A single glutamate on a β-strand dominates this site: in the starting design, one short loop of an antibody curls around it and holds it through several neighboring residues at once. The target is a leucine-rich repeat-containing protein from Candidatus Electronema aureum, and the binder is an antibody Fv made of one heavy-chain and one light-chain variable domain. None of the structures or effects described here has been tested at the bench; all are model-based predictions.

Target sequence: MSKEEALRRIKEAAETGATELNLDFQKLTELPLELFQLTNLTCLALVHNHLTSLPPEIVQLTNLRELWLYGNPLTSPPIEIAYKGIKAIREYFAAAKEGTKE
Starting design: VH: EVQLVESGGGLVQPGRSLRLSCAASGFTFSDAQMHWVRQAPGKGLEWVSGISGGGSIIGYADSVKGRFTISRDNAKNSLYLQMNSLRAEDTALYYCAKVNSDGSYGGVGLDVWGQGTMVTVSS VL: DIQMTQSPSSVSASVGDRVTITCRATQGIEDLLAWYQQKPGKAPKLLIYAADTLQSGVPSRFSGSGSGTDFTLTISSLQPEDFATYYCQQGYGVTFTFGGGTKVEIK

Predicted complex (target, then binder):
């Protein structure tokens, strides 16, 4: 199962303190929550998965400078936001959080 | 000012090896995805290899896979290309290039290029 | 590997002309396409990335369009400094491919 392989790579990255994680071609429909504990990541590769959205937890990766999203059927954030870079993605989630709080 | 300066080219016989270097300045090298692109005399551009800012995500063109090794030393702001088992078809001007800082794409545009270093492989 | 086919291989044009160059990918690449200009003896210069986004410092007479497999670079009014060879490039992550190039020559 590609989720199991993704979890294995995440566990290895946590153990080694890796700053880059390659999860290309893992058939992921969602990101494992364990991913968001890897706060040292500067590059996360998610090319050619099945992601329709990024979870707001992506903003917990505060050192992330490269997020490779090619080949995913993203609708949230919209492709136009995602192409503006990780800063725009963080702003998208910040605005969505403000718009939904009561 | 952002600069890339390649070195290490030269004339070499087939089957021999060369190591190219690219010295980077004017930007945070460890944040930048880097590439080697070559151009044979009178021909078009050919992508050779790419490497992530941290150095652990690497790609190679099929024509060089198994013979060339890209690497970087972020402490020295340097990119390298080890070229083994050189062939006549590897004769080209080799450019070092930096991906633009629009990182969510995974680096689709090469916004800074060096002037290149010439590699000539002939008997 | 994804292959990129550029057409035409060359264009003969006059200053002031509208020039259109096309690039076709062998499979869908979304908008992951860049355009470059190269003059003899010089390194390539990035013009467009993300299919339609103008690189900083590039004149607005250059524009890009397309998505999926078919892409176009347009020069709205050719200037003397625009006679050069143009390349498209696709890529994602650390893996790229260039088109074969289009030479724009003075008529």
């Amino acid at each position: 199962m590609s989720k199991e392989e993704a979890l294995r790579r995440i566990k290895e990255a946590a153990e080694t303190g890796a700053t880059e994680l390659n999860l290309d071609f893992q058939k992921l429909t969602e990101l494992p929550l364990e991913l968001f504990q890897l706060t040292n990541l500067t590059c996360l590769a998610l090319v050619h998965n099945h992601l329709t959205s990024l979870p707001p937890e992506i903003v917990q990766l505060t050192n992330l400078r490269e997020l490779w999203l090619y080949g995913n059927p993203l609708t949230s954030p919209p492709i136009e936001i995602a192409y503006k870079g990780i800063k725009a993605i963080r702003e998208y989630f910040a605005a969505a959080k403000e718009g939904t709080k009561e | 000012e952002v600069q890339l300066v390649e070195s290490g080219g030269g004339l070499v016989q087939p089957g021999r090896s060369l190591r190219l270097s690219c010295a980077a300045s004017g930007f945070t090298f460890s944040d930048a995805q880097m590439h080697w692109v070559r151009q044979a005399p009178g021909k078009g551009l050919e992508w050779v290899s790419g490497i992530s800012g941290g150095g652990s995500i690497i790609g190679y063109a099929d024509s060089v896979k198994g013979r060339f090794t890209i690497s970087r030393d972020n402490a020295k702001n340097s990119l390298y290309l080890q070229m083994n088992s050189l062939r006549a078809e590897d004769t080209a001007l080799y450019y070092c290039a930096k991906v633009n800082s629009d990182g969510s794409y995974g680096g689709v545009g090469l916004d800074v290029w060096g002037q290149g270093t010439m590699v000539t492989v002939s008997s | 590997d994804i292959q990129m086919t550029q057409s035409p291989s060359s264009v003969s044009a006059s200053v002031g002309d509208r020039v259109t160059i096309t690039c076709r990918a062998t499979q869908g690449i979304e908008d992951l396409l860049a355009w470059y200009q190269q003059k003899p003896g010089k390194a390539p210069k990035l013009l467009i990335y993300a299919a339609d986004t103008l690189q900083s410092g590039v004149p607005s007479r250059f524009s890009g369009s397309g998505s999926g497999t078919d892409f176009t670079l347009t020069i709205s009014s050719l200037q003397p400094e625009d006679f050069a060879t143009y390349y498209c490039q696709q890529g994602y992550g650390v893996t790229f491919t260039f088109g074969g190039g289009t030479k724009v020559e003075i008529k």

Residues are numbered sequentially along each chain, not by an antibody scheme. The glutamate is target Glu20. Heavy-chain residues 52 to 56, in CDR-H2, hydrogen-bonded to it, while heavy-chain Ile57 packed on target Asn22 and Trp68. Heavy-chain Asp31 formed a salt bridge with target Arg65. Heavy-chain Tyr105 and light-chain Asp31 packed on target Tyr83, and light-chain Leu32 and Tyr92 on target Tyr70. This design was the first reference.

The first mutant carried heavy-chain Ser52Ala. Ser52 hydrogen-bonded to target Glu20 and packed on Trp68. The mutant was probably a worse binder, by prediction, and the reference stayed as it was. The model gave no reliable placement for Ala52. Alanine has no hydroxyl, so the likely cost was a polar contact with the glutamate.

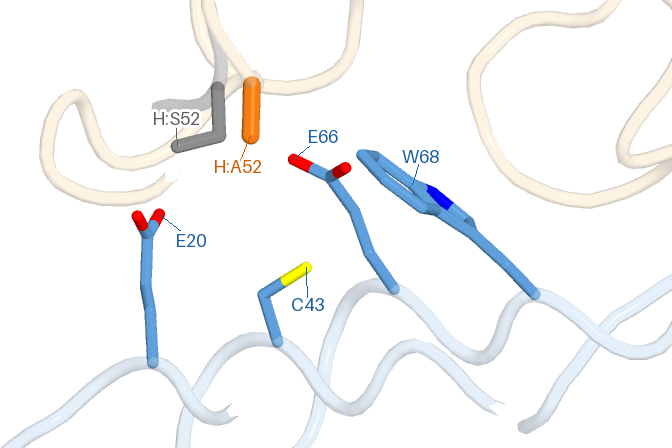
Heavy-chain Ser52Ala near target Glu20 and Trp68, with the old side chain in gray, the new one in orange and the target's residues in blue. Throughout, dashed lines are the polar contacts of just the one model drawn; some don't hold up in repeat predictions, and the text doesn't count them.

The second mutant combined heavy-chain Gly103Lys and Tyr105Phe, both in CDR-H3. Gly103 made only slight contact with target Glu66 and Trp68, whereas Tyr105 packed on Tyr83. Predicted affinity diminished against the reference, which was kept. No dependable pose showed where the new side chains went. The pair added a long, charged chain and removed a hydroxyl, and the result cannot be divided between them.

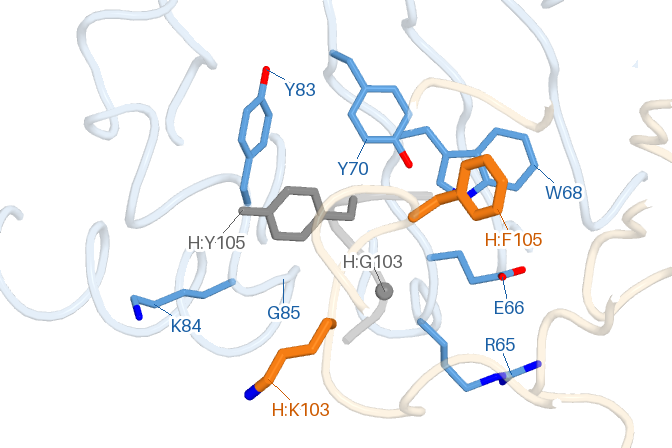
Heavy-chain Gly103Lys and Tyr105Phe, with target Glu66, Trp68 and Tyr83 among the residues drawn.

Next came heavy-chain Gly53Asn. Gly53 used its backbone to hydrogen-bond to target Glu20. The mutation was predicted to be a loss for binding, and the reference was retained. The contacts of Asn53 could not be read with confidence. Asparagine puts a side chain where there had been none, and crowding beside the glutamate is a plausible cause.

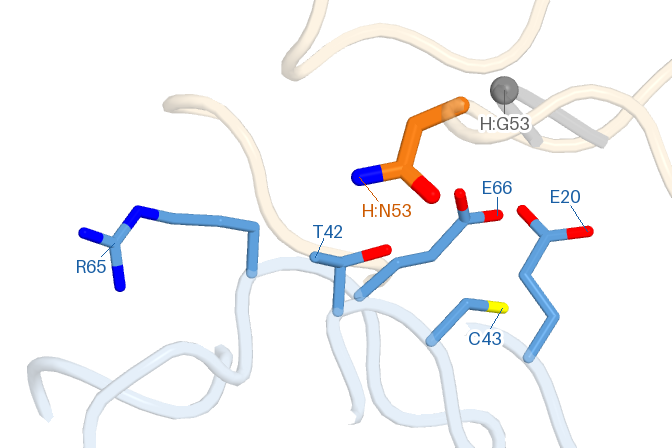
Heavy-chain Gly53Asn beside target Glu20 and Glu66.

One position along, heavy-chain Gly54Arg was tried. Gly54 also hydrogen-bonded to target Glu20 through its backbone. Predicted binding affinity following this mutation turned out far lower, so the reference did not change. Again the model settled on no trustworthy pose. Arginine's charge is opposite to glutamate's, but its bulk probably did not fit where a glycine had been.

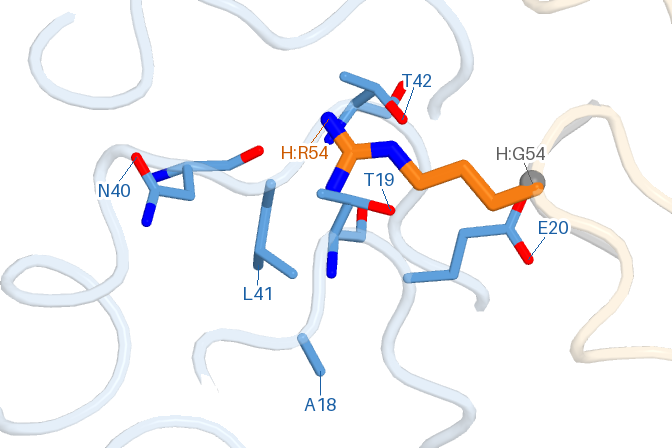
Heavy-chain Gly54Arg, laid onto the earlier design's pose, with target Glu20 and neighboring residues.

The fifth mutant joined three mutations: heavy-chain Gln33Arg and Gly53Ser, and light-chain Ile29Leu. Gln33, in CDR-H1, lightly touched target Glu66 and Trp68; Gly53 made its backbone hydrogen bond to Glu20; Ile29 had no steady contact. Seemingly, the mutant's affinity was higher than the reference's, as far as the model could tell, and all three mutations were carried forward in a new reference. Arg33 now packed on Glu66 and Trp68 and formed a salt bridge with Glu66. Ser53 only grazed Glu20 and Glu66, and Leu29 grazed Tyr70. Some contacts were given up, including the packing of heavy-chain Asp31 on Arg65 and the hydrogen bond from Ser104 to the backbone of Ile86. The new pairing of opposite charges may have outweighed them, though this mutant alone could not show which mutation mattered.

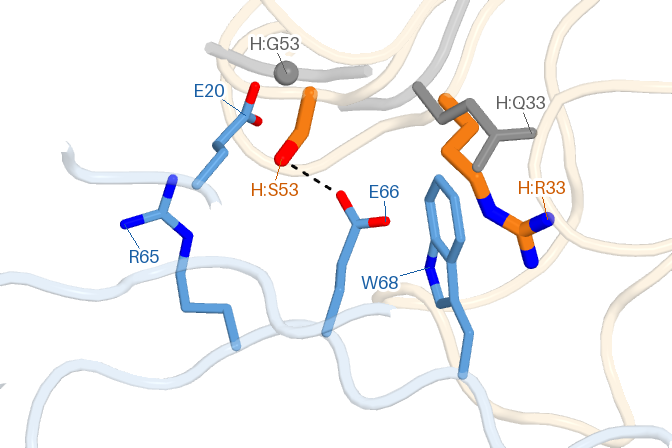
Heavy-chain Gln33Arg and Gly53Ser, with target Glu20, Glu66 and Trp68.

Light-chain Asp31Arg was then made in the new reference. Asp31, in CDR-L1, packed on target Tyr83. The predicted effect on the binder's hold was a looser one, and Asp31 was kept. Arg31 still packed on Tyr83, but the backbone hydrogen bond from light-chain Gly28 to Tyr70 was gone, which may account for some of the loss.

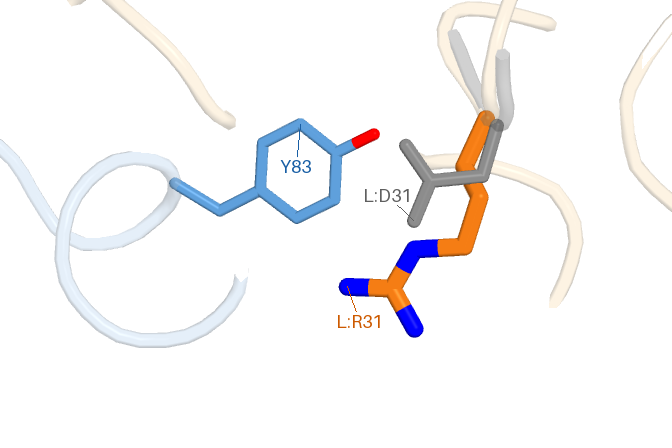
Light-chain Asp31Arg against target Tyr83.

The same light-chain mutation returned in a triple mutant with heavy-chain Arg33Gln and Tyr105Gln. Arg33 held Glu66 by a salt bridge and packed on Trp68; Tyr105 and light-chain Asp31 both packed on Tyr83. This was probably a worse binder, in the model's estimate, and none of the three was adopted. The pose shifted. Gln33 hydrogen-bonded to Glu66, Gln105 packed on Trp68 and Tyr83 and hydrogen-bonded to the backbone of Leu69, and Arg31 stayed on Tyr83. Heavy-chain Ile57 lost its packing on Glu20 and Asn22. Neutral glutamine cannot form a salt bridge, a likely contributor among three changes.

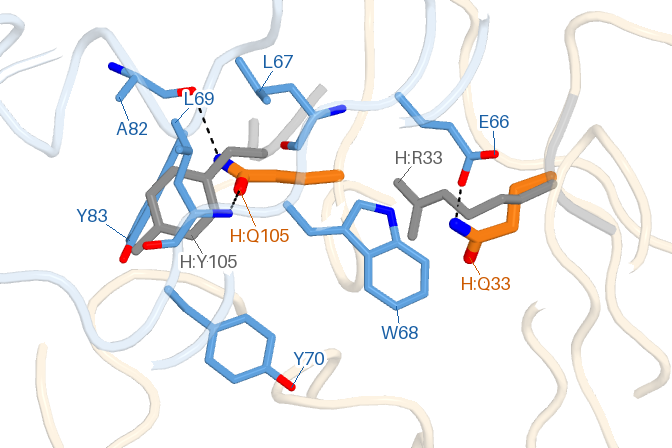
Heavy-chain Arg33Gln and Tyr105Gln, with the old binder laid onto the new pose and target Glu66, Trp68 and Tyr83 among the residues drawn.

Another triple mutant held heavy-chain Arg33Trp, Gly54Asn and Ser104Glu. Arg33 made its salt bridge with target Glu66, Gly54 its backbone hydrogen bond to Glu20, and Ser104 brushed Lys84 and Gly85. Predicted affinity was greatly diminished against the reference, which stood. No confident placement emerged for any of the new residues. Tryptophan is aromatic but uncharged, so it could not replace arginine's charge pairing; how much that counted beside the other two changes is unknown.

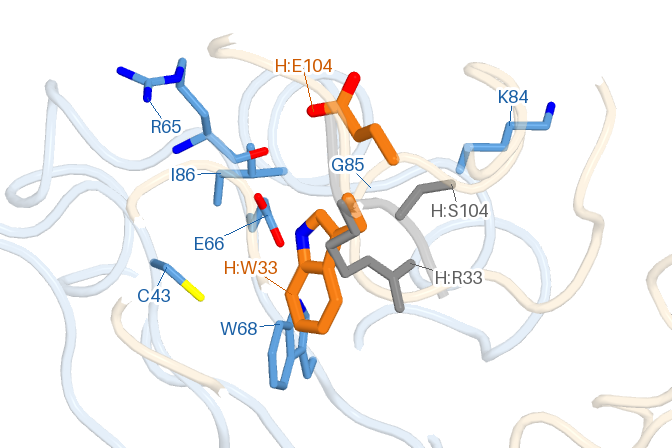
Heavy-chain Arg33Trp and Ser104Glu, laid onto the earlier design's pose, with target Glu66, Trp68 and Lys84 among the residues drawn.

Heavy-chain Arg33Asp was next combined with light-chain Leu29Val and Leu32Phe. Arg33 was still paired with target Glu66, Leu29 grazed Tyr70, and Leu32 packed on Tyr70. The combination was predicted to be a large loss for binding, and the reference was unchanged. The new contacts could not be resolved. Asp33 would set a negative charge near negative Glu66, so repulsion is a reasonable suspect, though the light-chain changes may have contributed.

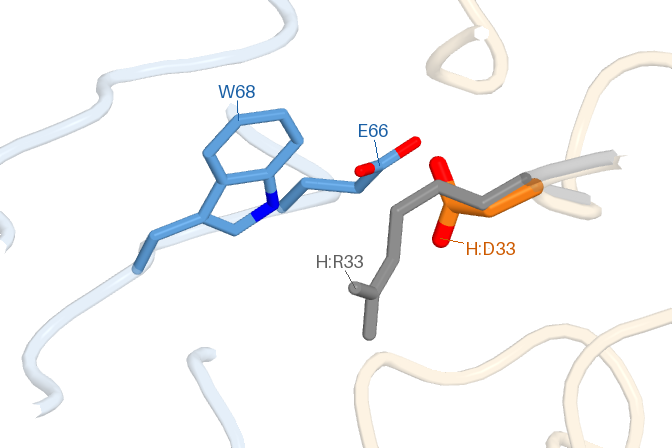
Heavy-chain Arg33Asp, laid onto the earlier design's pose, near target Glu66 and Trp68.

Three heavy-chain mutations followed together: Ser30Asp, Gly103Glu and Ser104Lys. Ser30 and Gly103 had no steady contact with the target, and Ser104 lightly touched Lys84 and Gly85. Predicted binding affinity turned out lower, and the three were set aside. The pose moved: Asp30 skimmed Arg65, Glu103 skimmed Tyr83, and Lys104 touched Tyr83 and Lys84. Light-chain Tyr92 gained a hydrogen bond to His48, but the salt bridge from Arg33 to Glu66 was lost, as was the backbone hydrogen bond from light-chain Gly28 to Tyr70. The missing salt bridge probably mattered, whichever mutation caused the shift.

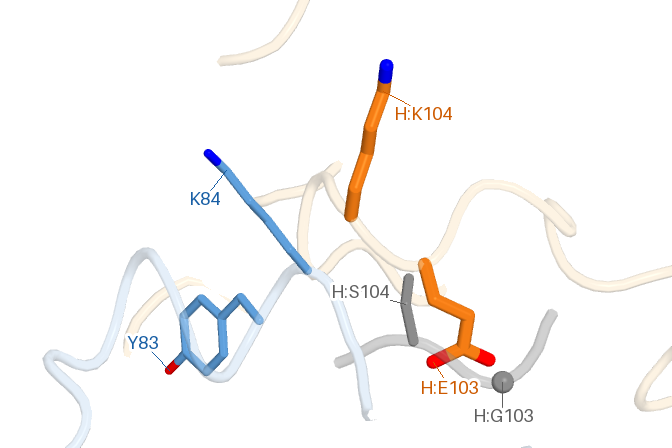
Heavy-chain Gly103Glu and Ser104Lys, with the old binder laid onto the new pose, near target Tyr83 and Lys84.

The eleventh mutant paired heavy-chain Gly54Val with light-chain Asp31Glu. Gly54 held Glu20 through its backbone, and Asp31 packed on Tyr83. Seemingly, the mutant's affinity was lower than the reference's, on the model's evidence, and neither mutation was kept. In a shifted pose, the backbone of Val54 hydrogen-bonded to Glu66 instead of Glu20, while Glu31 packed on Tyr83 and added a backbone hydrogen bond to it. Light-chain Leu32 and Ala50 also gained packing on Tyr83. Against this, Arg33 lost its salt bridge, and Ser52 and Ser56 each lost a hydrogen bond to Glu20. Weaker engagement of the two glutamates is the likeliest reason.

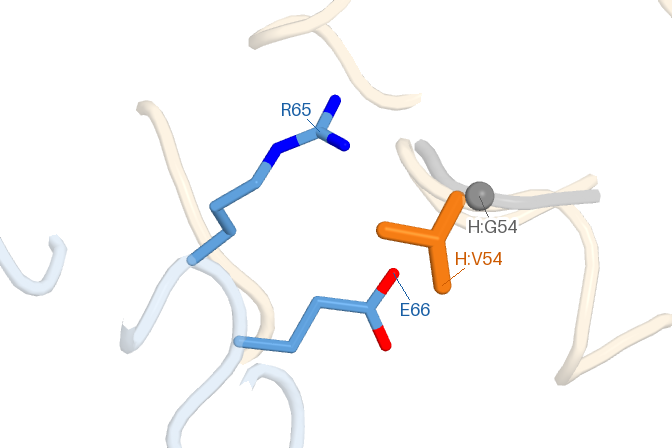
Heavy-chain Gly54Val, with the old binder laid onto the new pose, near target Arg65 and Glu66.

Light-chain Phe96Ala was made alone. Phe96 lies in CDR-L3 but had no steady contact with the target. The predicted effect on the binder's hold was a much tighter one, and Ala96 entered the new reference. Ala96 did not touch the target either, so the contacts do not explain the gain.

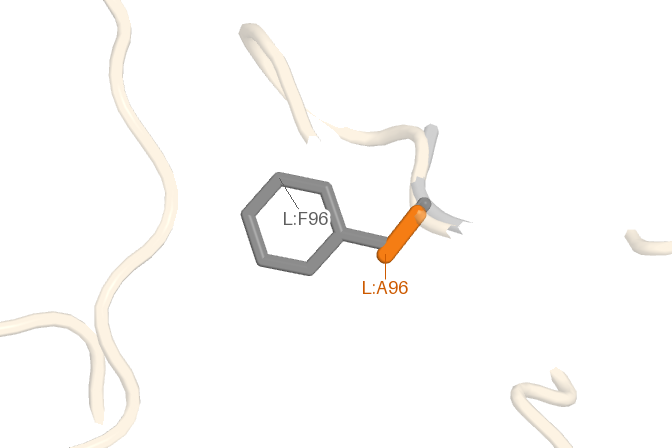
Light-chain Phe96Ala, with no target residue close enough to be drawn.

In this reference, heavy-chain Arg33Gln was tested by itself. Arg33 packed on target Glu66 and Trp68 and formed the salt bridge with Glu66. The mutant was probably a much worse binder, according to the prediction, and Arg33 remained. Gln33 kept a hydrogen bond to Glu66 but neither the salt bridge nor the packing. With nothing else altered, the loss could be assigned to this position, and arginine's positive charge is the probable difference.

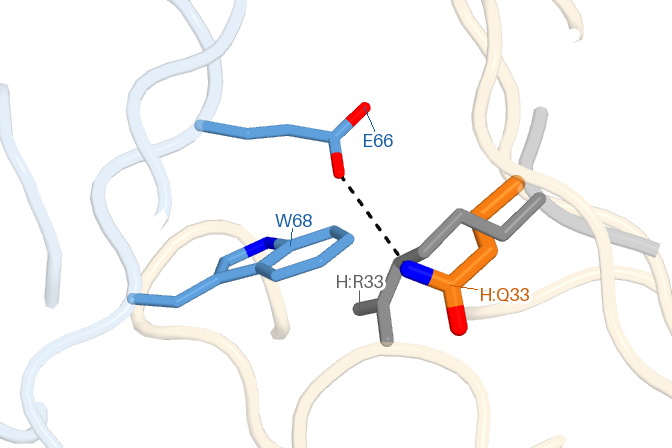
Heavy-chain Arg33Gln at target Glu66 and Trp68.

Heavy-chain Gly103Glu and light-chain Asp31Arg were then combined. Gly103 barely met Glu66, and Asp31 packed on Tyr83. Predicted affinity improved over the reference, and both mutations were carried forward. Glu103 made no steady contact, Arg31 packed on Tyr83 as Asp31 had, and the backbone of heavy-chain Ser53 gained a hydrogen bond to Glu20. That added bond may have helped, but the contacts do not show which mutation was responsible, or why Arg31 fared better here than in its earlier trials.

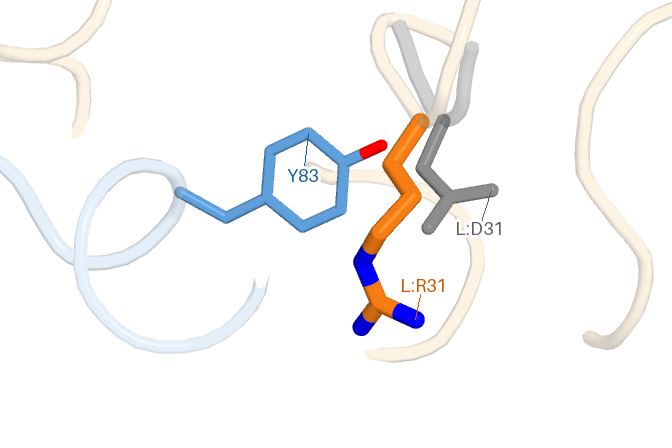
Light-chain Asp31Arg packing on target Tyr83.

Heavy-chain Ser104Asp came next. Ser104 packed on Glu66, shared a backbone-to-backbone hydrogen bond with Leu67, and hydrogen-bonded to the backbone of Ile86. The mutation was predicted to be binding-neutral, and Ser104 was kept. Asp104 retained only the bond with Leu67. The surviving backbone contact may have been enough to preserve the hold.

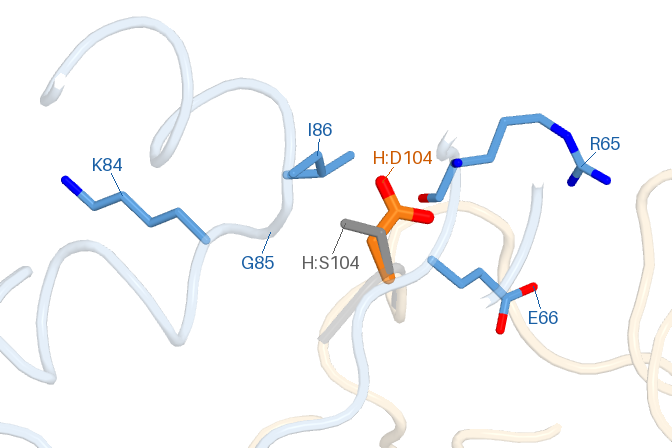
Heavy-chain Ser104Asp, with target Glu66, Lys84 and Ile86 among the residues drawn.

Heavy-chain Arg33Gln appeared once more, with light-chain Leu29Ile. Arg33 still bridged to Glu66, and Leu29 brushed Tyr70. Predicted binding affinity turned out far lower, and the reference stood. Gln33 hydrogen-bonded to Glu66, and Ile29 had no steady contact. The pose shifted, with Ser53 turning to Glu66, light-chain Gly93 gaining a backbone hydrogen bond to Tyr70, and packing lost on Asn22 and Val47. The absent salt bridge again offers a likely reason, in line with the single mutant.

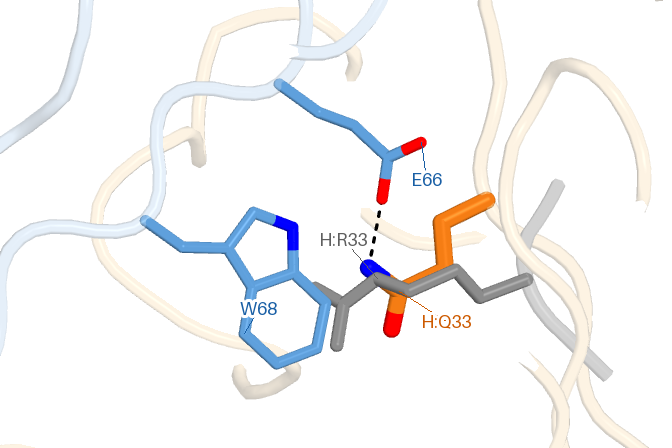
Heavy-chain Arg33Gln, made together with light-chain Leu29Ile, at target Glu66 and Trp68.

The best design overall was therefore the mutant that introduced heavy-chain Glu103 and light-chain Arg31. It also carried heavy-chain Arg33 and Ser53 and light-chain Leu29 and Ala96, and it was predicted to bind far better than the starting design.

Best design: VH: EVQLVESGGGLVQPGRSLRLSCAASGFTFSDARMHWVRQAPGKGLEWVSGISSGGSIIGYADSVKGRFTISRDNAKNSLYLQMNSLRAEDTALYYCAKVNSDESYGGVGLDVWGQGTMVTVSS VL: DIQMTQSPSSVSASVGDRVTITCRATQGLERLLAWYQQKPGKAPKLLIYAADTLQSGVPSRFSGSGSGTDFTLTISSLQPEDFATYYCQQGYGVTATFGGGTKVEIK

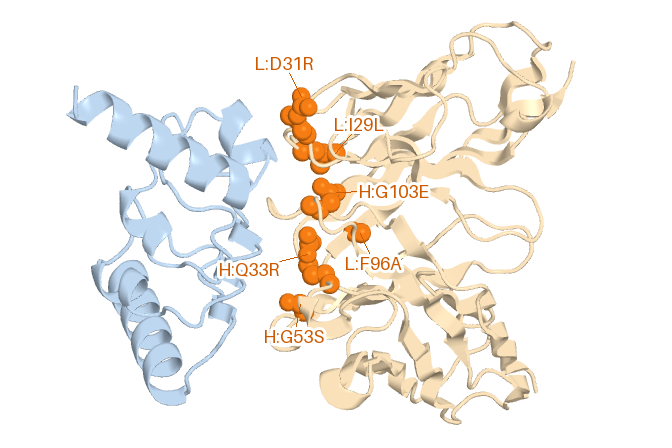
The whole complex, with the target in pale blue, the binder in pale orange, and the side chains that differ from the starting design as orange spheres.

The predictions favored a binder that satisfied two target glutamates and covered a nearby aromatic patch. For Glu20, they favored a compact, polar CDR-H2: serine at heavy-chain 52, a small residue at 53, where serine was accepted within an improved combination and asparagine was not, and glycine at 54, where arginine failed alone and asparagine and valine failed in company. For Glu66, they favored a positive charge at heavy-chain 33. Arginine there was worth keeping, since glutamine alone cost a great deal, and tryptophan and aspartate appeared only in combinations that lost heavily.

Around Tyr70 and Tyr83, heavy-chain Tyr105 and light-chain Leu32 supplied packing; every combination that replaced either one fared worse, though neither was tested alone. Light-chain 31 depended on context: arginine lost by itself, yet belonged to the best design. Heavy-chain 104 tolerated aspartate, while glutamate and lysine were seen only in losing groups. Light-chain 96 favored alanine over phenylalanine for reasons the contacts leave open. What the predictions advise against is bulk at heavy-chain 54, and the loss of positive charge opposite Glu66.